The starting design was a helical minibinder of 84 residues, set against a DUF393 domain-containing protein from Actinomycetes.

Target sequence: MRGTLLFDGRCGFCTRSRDLLARVDRHHRVETVPYQHPGTPDRYGLTEQQLARAVWWIDEAGTPRASAAEAANYALSAALGTTLPLRFYRLPGIRWLQEALYRWVSNNRQRLPGTTPWCEREPGTCG

Starting binder sequence: HVSKKDIKELIEIIIKILKVILEIPKDVDKGKPLDPKKIEKLKKLLREIIKKLDEIQSKADSQTVKEIAQAMKIHAKFAIKFLD

Computed backbone of the complex, before any changes:
């Protein structure tokens, strides 16, 4: 499984999370792209509001497949080369718990520990 | 062979983890800094659940139980790295 994870490149916490995912993605199955890259909303038919609220998983065909905790599990599954994280996520109690936790984390991400935001580290990738 | 005791112990660790997870939002909502002691407690509990999941996975006869244990370990290990 391969794909693209869209993330908030102006968020230090989000960038730290992206760095961790890239570190475990030993076979480079996940491309990570800041949603601030020029033309990204139009390219995928997503609003800036949708992209600002949660990460998005784009499949190999270029189709937005999932967002939030589901997208994180797609990315983790791709990075590790196993669908176990995604299959576990799809259990009804687990899905609810992970999405609730994701929503809280996303709403508070400016208070959470981070690193240099991607758009500061790689300014040419952001518009 | 996974016993009822194994399942009870696993559930007890899960409940402890959830309690800590639910305490963290309350501190942040009140404008308090993230408490390093709660973060360290959470990492400790995550290591505990990994150890218990290793035991359950090694005893399990069912492939489904082995896969659930592995999936839970994947999430716990990633969470520990995230908290470091």
């Amino acid at each position: 499984m391969r794909g693209t994870l869209l993330f908030d490149g102006r968020c230090g916490f989000c960038t730290r999370s992206r760095d961790l995912l890239a570190r475990v993605d030993r076979h480079h199955r996940v491309e990570t792209v800041p949603y601030q890259h020029p033309g990204t909303p139009d390219r995928y038919g997503l609003t800036e509001q949708q992209l600002a609220r949660a990460v998005w998983w784009i499949d190999e065909a270029g189709t937005p497949r999932a967002s939030a905790a589901e997208a994180a599990n797609y990315a983790l599954s791709a990075a590790l080369g196993t669908t176990l994280p995604l299959r576990f996520y799809r259990l009804p109690g687990i899905r609810w718990l992970q999405e609730a936790l994701y929503r809280w984390v996303s709403n508070n991400r400016q208070r959470l520990p981070g690193t240099t935001p991607w758009c500061e580290r790689e300014p040419g990738t952001c518009g | 062979h996974v016993s009822k005791k194994d399942i009870k112990e696993l559930i007890e660790i899960i409940i402890k983890i959830l309690k800590v997870i639910l305490e963290i939002p309350k501190d942040v909502d009140k404008g308090k800094p993230l408490d390093p002691k709660k973060i360290e407690k959470l990492k400790k509990l995550l290591r505990e659940i990994i150890k218990k999941l290793d035991e359950i996975q090694s005893k399990a006869d069912s492939q489904t139980v082995k896969e659930i244990a592995q999936a839970m370990k994947i999430h716990a290990k990633f969470a520990i790295k995230f908290l470091d």

All structures and binding outcomes here are computed predictions, with no experimental measurements behind them.

The binder's third helix supplied most of the interface. Its Phe78 and Phe82 lay against a largely hydrophobic patch around target Leu20, its His75 hydrogen-bonded to target Asn73 and Gln98, and its Glu67 formed a salt bridge with target Arg87. From the first helix, Pro25 and Val28 rested on target Trp104. This design served as the current lead when mutation began.

## Round 1: Gln70Glu/Phe78Gln/Phe82Trp

Gln70Glu/Phe78Gln/Phe82Trp was expected to weaken the complex greatly. These third-helix positions had touched target Leu84, a cluster of leucines, and the Phe13 patch, respectively. The variant could not be placed reliably. A polar glutamine among leucines or an oversized tryptophan could have been responsible, but their effects were not separated.

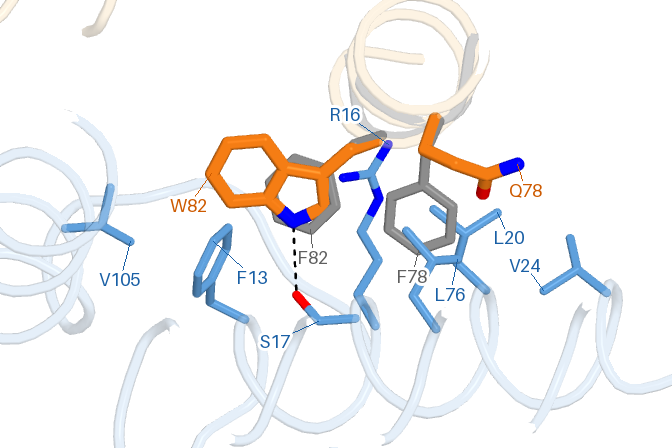
Phe82Trp and Phe78Gln near target Phe13, Leu20 and Leu76, with old side chains gray, new ones orange and target residues blue. Throughout, dashed lines are the polar contacts of just the one model drawn; only those that persist from model to model count as bonds in the text.

## Round 2: Val28Met/Ala71Lys

Val28Met/Ala71Lys likely made the binder far looser than the current lead. Val28 had nestled against target Trp104, Asn108 and Arg111, and Ala71 against target Leu84 and Phe88. No dependable pose emerged. Both replacements were longer, and lysine brought a charge to a hydrophobic spot, so crowding or charge burial was plausible.

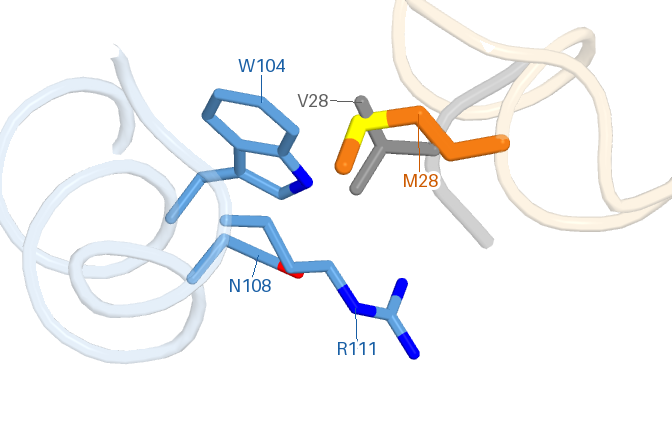
Val28Met near target Trp104, Asn108 and Arg111, with the variant laid onto the earlier pose.

## Round 3: Asp29Asn/Ala71Gly

The predicted verdict on Asp29Asn/Ala71Gly was improved binding. In the first helix, neutral Asn29 grazed target Trp104 and Arg111 as aspartate had, and also Asn108. Gly71 retained only a faint touch on target Leu84 and Phe88, and binder Ile74 lost target Leu76. These contacts did not explain the gain. Both mutations entered the current lead.

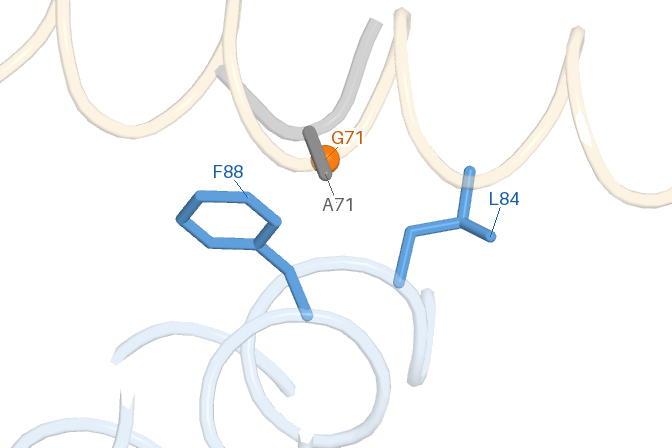
Ala71Gly beside target Leu84 and Phe88.

## Round 4: His75Tyr

His75Tyr left the binder's predicted hold much looser. Midway along the third helix, tyrosine kept the hydrogen bond to target Asn73, reached Leu76 and bonded to the backbone of Pro85, but now only leaned on Gln98. The larger ring may have fitted poorly in this setting, although the contacts alone did not account for so large a loss.

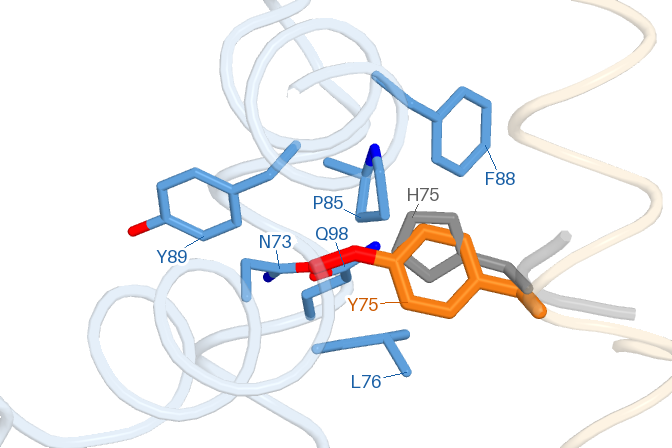
His75Tyr among target Asn73, Leu76, Pro85, Phe88 and Gln98.

## Round 5: Lys81Val/Phe82Gln

Lys81Val/Phe82Gln likely disfavored complex formation strongly. Near the end of the third helix, both new residues still touched target Leu20, and the backbone of Gln82 still bonded to target Arg16. Packing against target Phe13 and Ser17 disappeared, however, suggesting that the missing aromatic ring mattered, though the valine could have contributed.

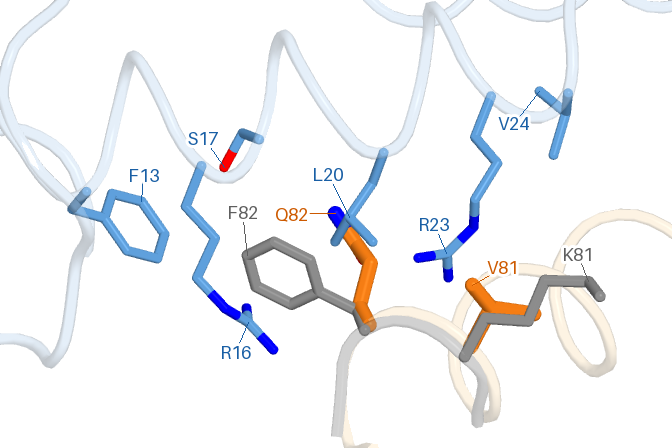
Phe82Gln and Lys81Val near target Phe13, Arg16, Ser17 and Leu20.

## Round 6: Ile14Gly/Val20Ala/His75Tyr

Ile14Gly/Val20Ala/His75Tyr was expected to weaken the complex severely. Tyr75 sat much as in round 4, again without a hydrogen bond to target Gln98. Binder positions 14 and 20 made no lasting target contact before or after, but trimming them, especially to flexible glycine, may have destabilized the first helix.

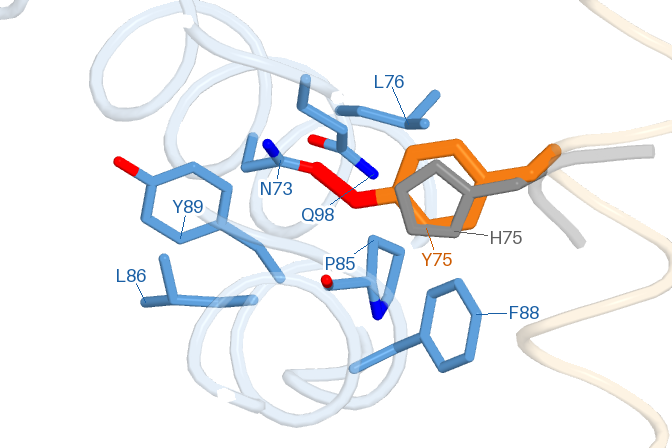
His75Tyr near target Asn73, Pro85, Phe88 and Gln98.

## Round 7: Ile21Val/Met72Gln/Phe82Ala

Ile21Val/Met72Gln/Phe82Ala likely produced a far looser binder. Ile21, in the first helix, had only brushed target Leu101, while Met72 had lain on target Phe88 and Phe82 had covered the Phe13 patch. The variant found no convincing position. Every mutation removed hydrophobic surface, a plausible shared cause.

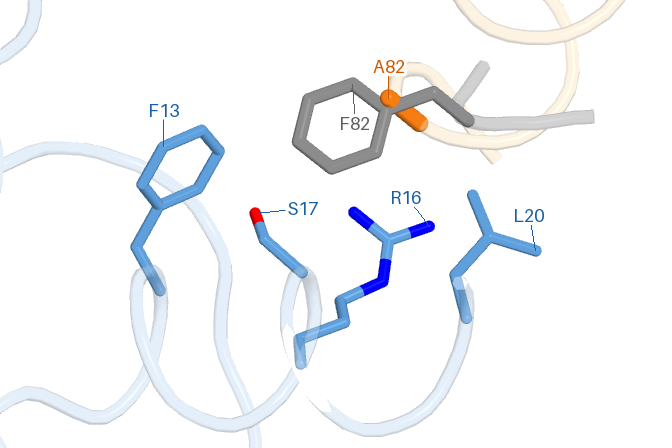
Phe82Ala facing target Phe13, Arg16, Ser17 and Leu20.

## Round 8: Ile49Leu

For Ile49Leu, the predicted verdict was essentially unchanged binding. This second-helix position made no persistent target contact with either side chain, and swapping hydrophobic residues of equal size presumably disturbed little. The current lead kept isoleucine.

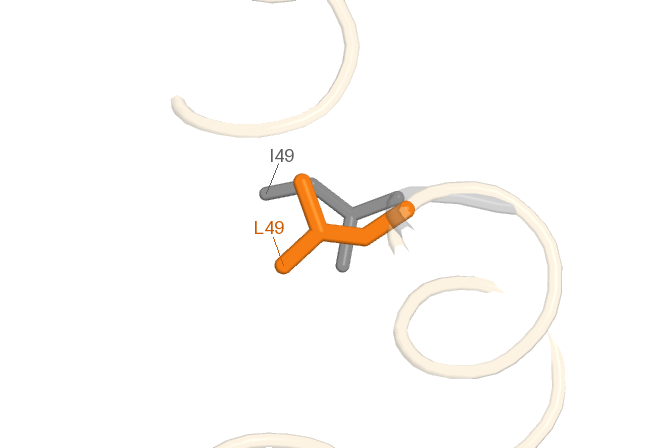
Ile49Leu, with no target residue close enough to be drawn.

## Round 9: Glu67Gln/Ile74Phe/Phe82Glu

Glu67Gln/Ile74Phe/Phe82Glu left the modelled hold far looser. The mutations removed the charge paired with target Arg87, enlarged the residue resting on target Pro85, and put a carboxylate where a ring had met target Phe13 and Leu20. No reliable pose resulted. The carboxylate seemed particularly ill suited, but was not tested alone.

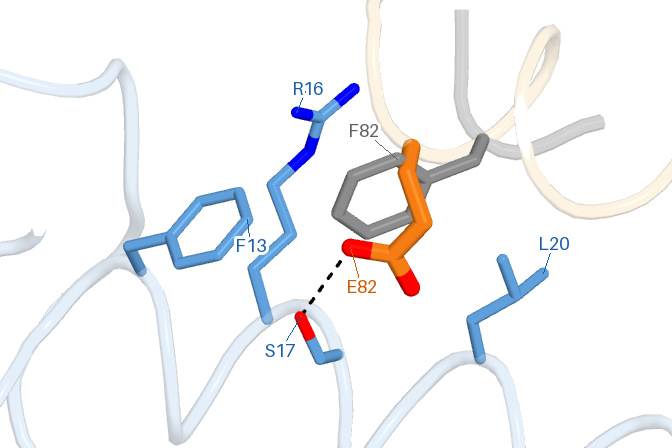
Phe82Glu near target Phe13, Arg16, Ser17 and Leu20.

## Round 10: His75Phe/Lys81Ser

His75Phe/Lys81Ser likely made complex formation much less favorable. Ser81 still touched target Leu20. Phe75 packed among target Asn73, Leu76, Pro85 and Phe88, but its ring could form none of histidine's hydrogen bonds, which may have left polar partners unsatisfied. Elsewhere, binder Leu18 and Phe78 lost target Leu97 and Val24, respectively.

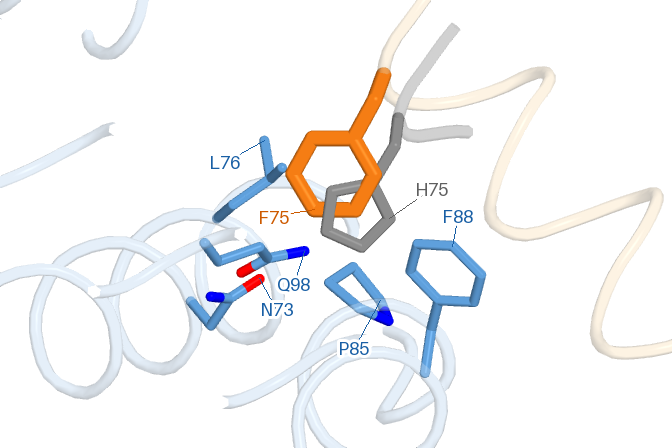
His75Phe among target Asn73, Leu76, Pro85, Phe88 and Gln98.

## Round 11: Asn29Tyr/His75Phe/Phe82Met

Asn29Tyr/His75Phe/Phe82Met was expected to weaken the complex sharply. It added bulk at the interface edge near target Trp104, removed the hydrogen-bonding groups at binder position 75, and replaced the ring facing target Phe13 with a flexible chain. Without a trustworthy pose, the loss could not be assigned to any one change.

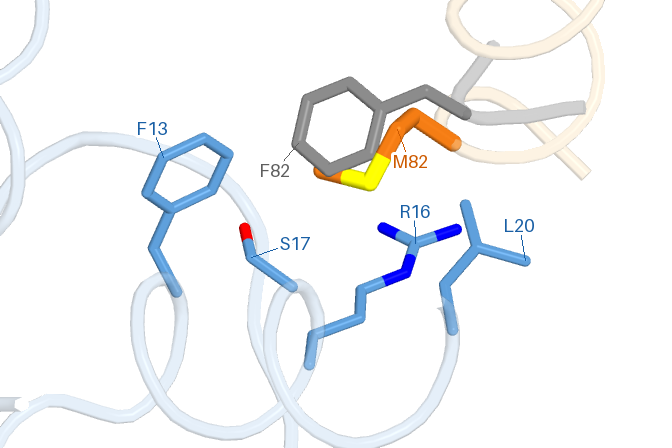
Phe82Met beside target Phe13, Arg16, Ser17 and Leu20.

## Round 12: Glu67Val

Glu67Val likely made the binder looser than the current lead. Valine packed against target Leu84 and Arg87 but could not form the salt bridge, suggesting that this third-helix position preferred a polar partner for the arginine. Binder Ile74 gained contact with target Leu84, while the backbone of binder Val28 lost its bond to target Arg111.

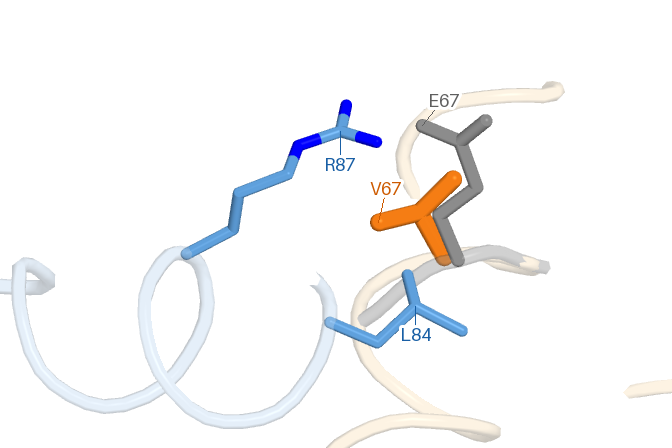
Glu67Val beside target Leu84 and Arg87.

## Round 13: Ile49Leu/Gly71Ala/His75Tyr

The computed verdict on Ile49Leu/Gly71Ala/His75Tyr was improved binding. Restored Ala71 packed against target Leu84 and Phe88. Tyr75 reached target Leu76 and the backbone of Pro85 as before, but this time hydrogen-bonded to Gln98 as well as Asn73. Leu49 stayed clear of the target. In the first helix, Ile21 and Leu22 gained target Trp104, while Val28 lost both that contact and its bond to target Arg111.

Tyrosine had fared badly alongside Gly71, so alanine, one helical turn away, may have helped seat the ring. A role for Leu49 could not be excluded. All three mutations passed into the current lead.

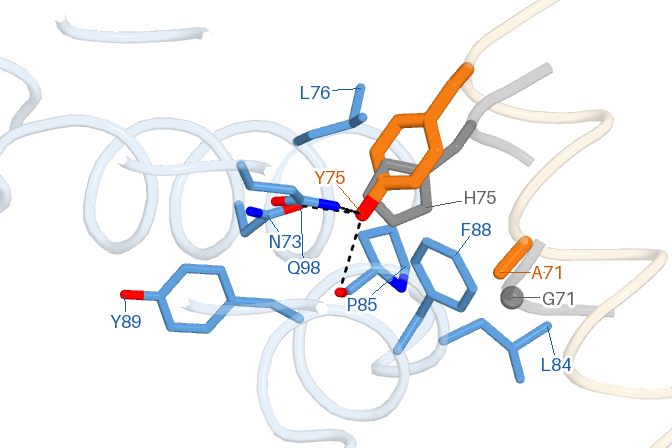
His75Tyr and Gly71Ala near target Asn73, Leu84, Pro85, Phe88 and Gln98.

## Round 14: Ile74Asp

Ile74Asp left the predicted hold much looser. Isoleucine, in the third helix, had sat among target Leu76, Leu84 and Pro85. The binder now adopted a different pose, with aspartate forming a salt bridge to target Arg16 and touching Pro113. The cost of burying a charge in the original hydrophobic site probably drove the move.

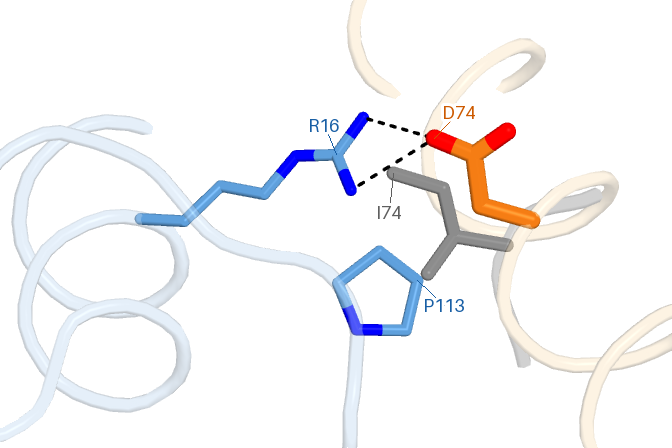
Ile74Asp near target Arg16 and Pro113, with the old binder laid onto the new pose.

## Round 15: Pro25Met

Pro25Met likely favored complex formation. Proline had touched target Trp104, Asn108 and Arg111, whereas methionine met only Trp104. Binder Val28, however, regained Trp104 and its backbone bond to Arg111, and picked up Asn108. Binder Ile21 and Leu22 left Trp104, and binder Ile68 left target Leu91. Proline lacks the backbone NH that a helix normally uses, so replacing it may have let the first helix settle better. Met25 joined the current lead.

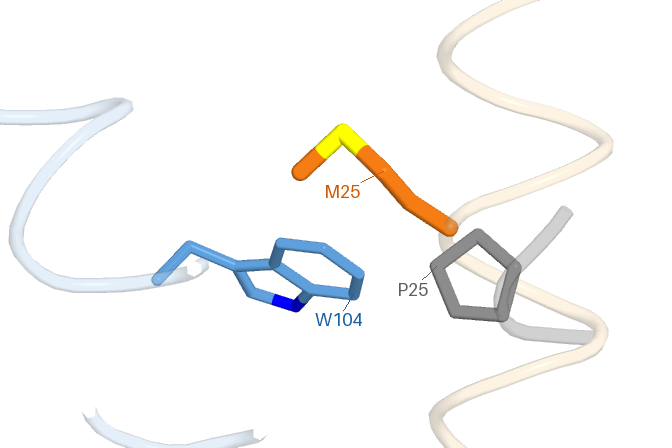
Pro25Met beside target Trp104, with the old binder laid onto the new pose.

## Round 16: Val28Ala/Ile68Leu/Phe82Leu

Val28Ala/Ile68Leu/Phe82Leu was expected to weaken the complex. Leu68, in the third helix, packed more fully against target Phe88. Ala28, though, no longer packed against target Asn108, Arg111 or Leu112, nor Leu82 against target Phe13 or Arg16, although their backbone hydrogen bonds survived. Binder Asn29 and Leu34 also lost contacts. The smaller side chains probably gave up more than Leu68 added.

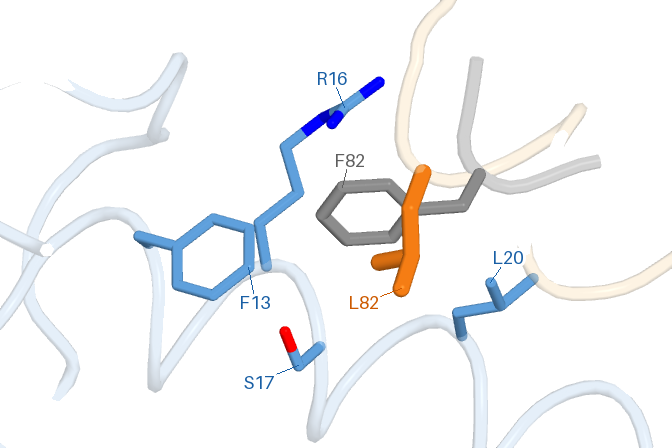
Phe82Leu near target Phe13, Arg16, Ser17 and Leu20.

## Round 17: Glu67Gln/Tyr75Trp

Glu67Gln/Tyr75Trp likely made the binder neither tighter nor looser. Gln67 replaced the salt bridge to target Arg87 with a hydrogen bond. Trp75 still bonded to target Asn73 and packed against Leu76 and Phe88, but lost Gln98 and Pro85. Its broad ring may have compensated. The current lead was retained.

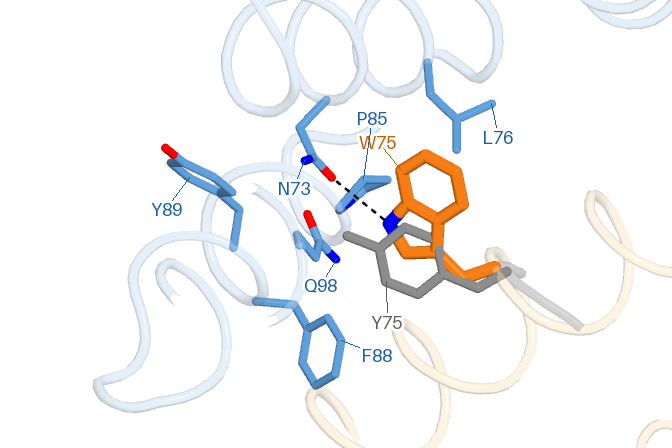
Tyr75Trp among target Asn73, Leu76, Pro85, Phe88 and Gln98.

## What the predictions favor

The best design came from round 15, carrying Pro25Met/Asp29Asn/Ile49Leu/His75Tyr with Ala71 restored. It was predicted to bind far better than the starting design, through a confidently modelled interface.

Final binder sequence: HVSKKDIKELIEIIIKILKVILEIMKDVNKGKPLDPKKIEKLKKLLRELIKKLDEIQSKADSQTVKEIAQAMKIYAKFAIKFLD

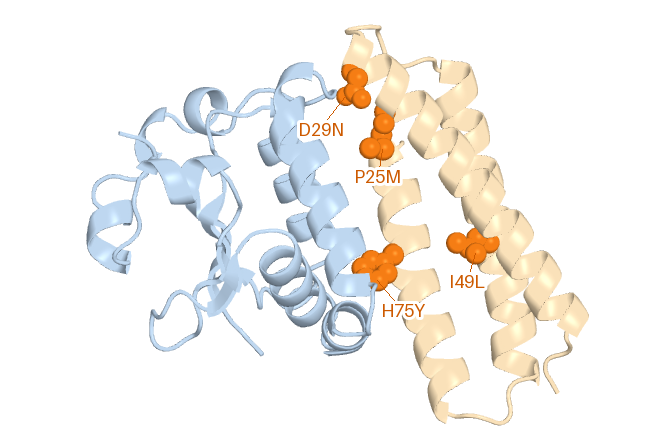
The final complex, with the target pale blue, the binder pale orange and side chains that differ from the start as orange spheres.

The predictions favor a third helix with hydrophobic Ile74, Phe78 and Phe82 covering the target's nonpolar surface from Pro85 and Leu76 to Leu20 and Phe13. Every variant replacing Phe82 fared worse, although each carried other mutations. Binder position 75 suits a ring that can hydrogen-bond to target Asn73, with tyrosine succeeding only alongside Ala71 and Leu49. Position 71 suits a small residue, and position 67 a polar partner for target Arg87. On the first helix, Met25, Val28 and Asn29 form the favored surface against target Trp104 and Arg111.

The changes to avoid, on these predictions, are charged or polar side chains on the hydrophobic patches, a purely nonpolar residue at binder position 67 or 75, and shrinking the side chains at 28 and 82.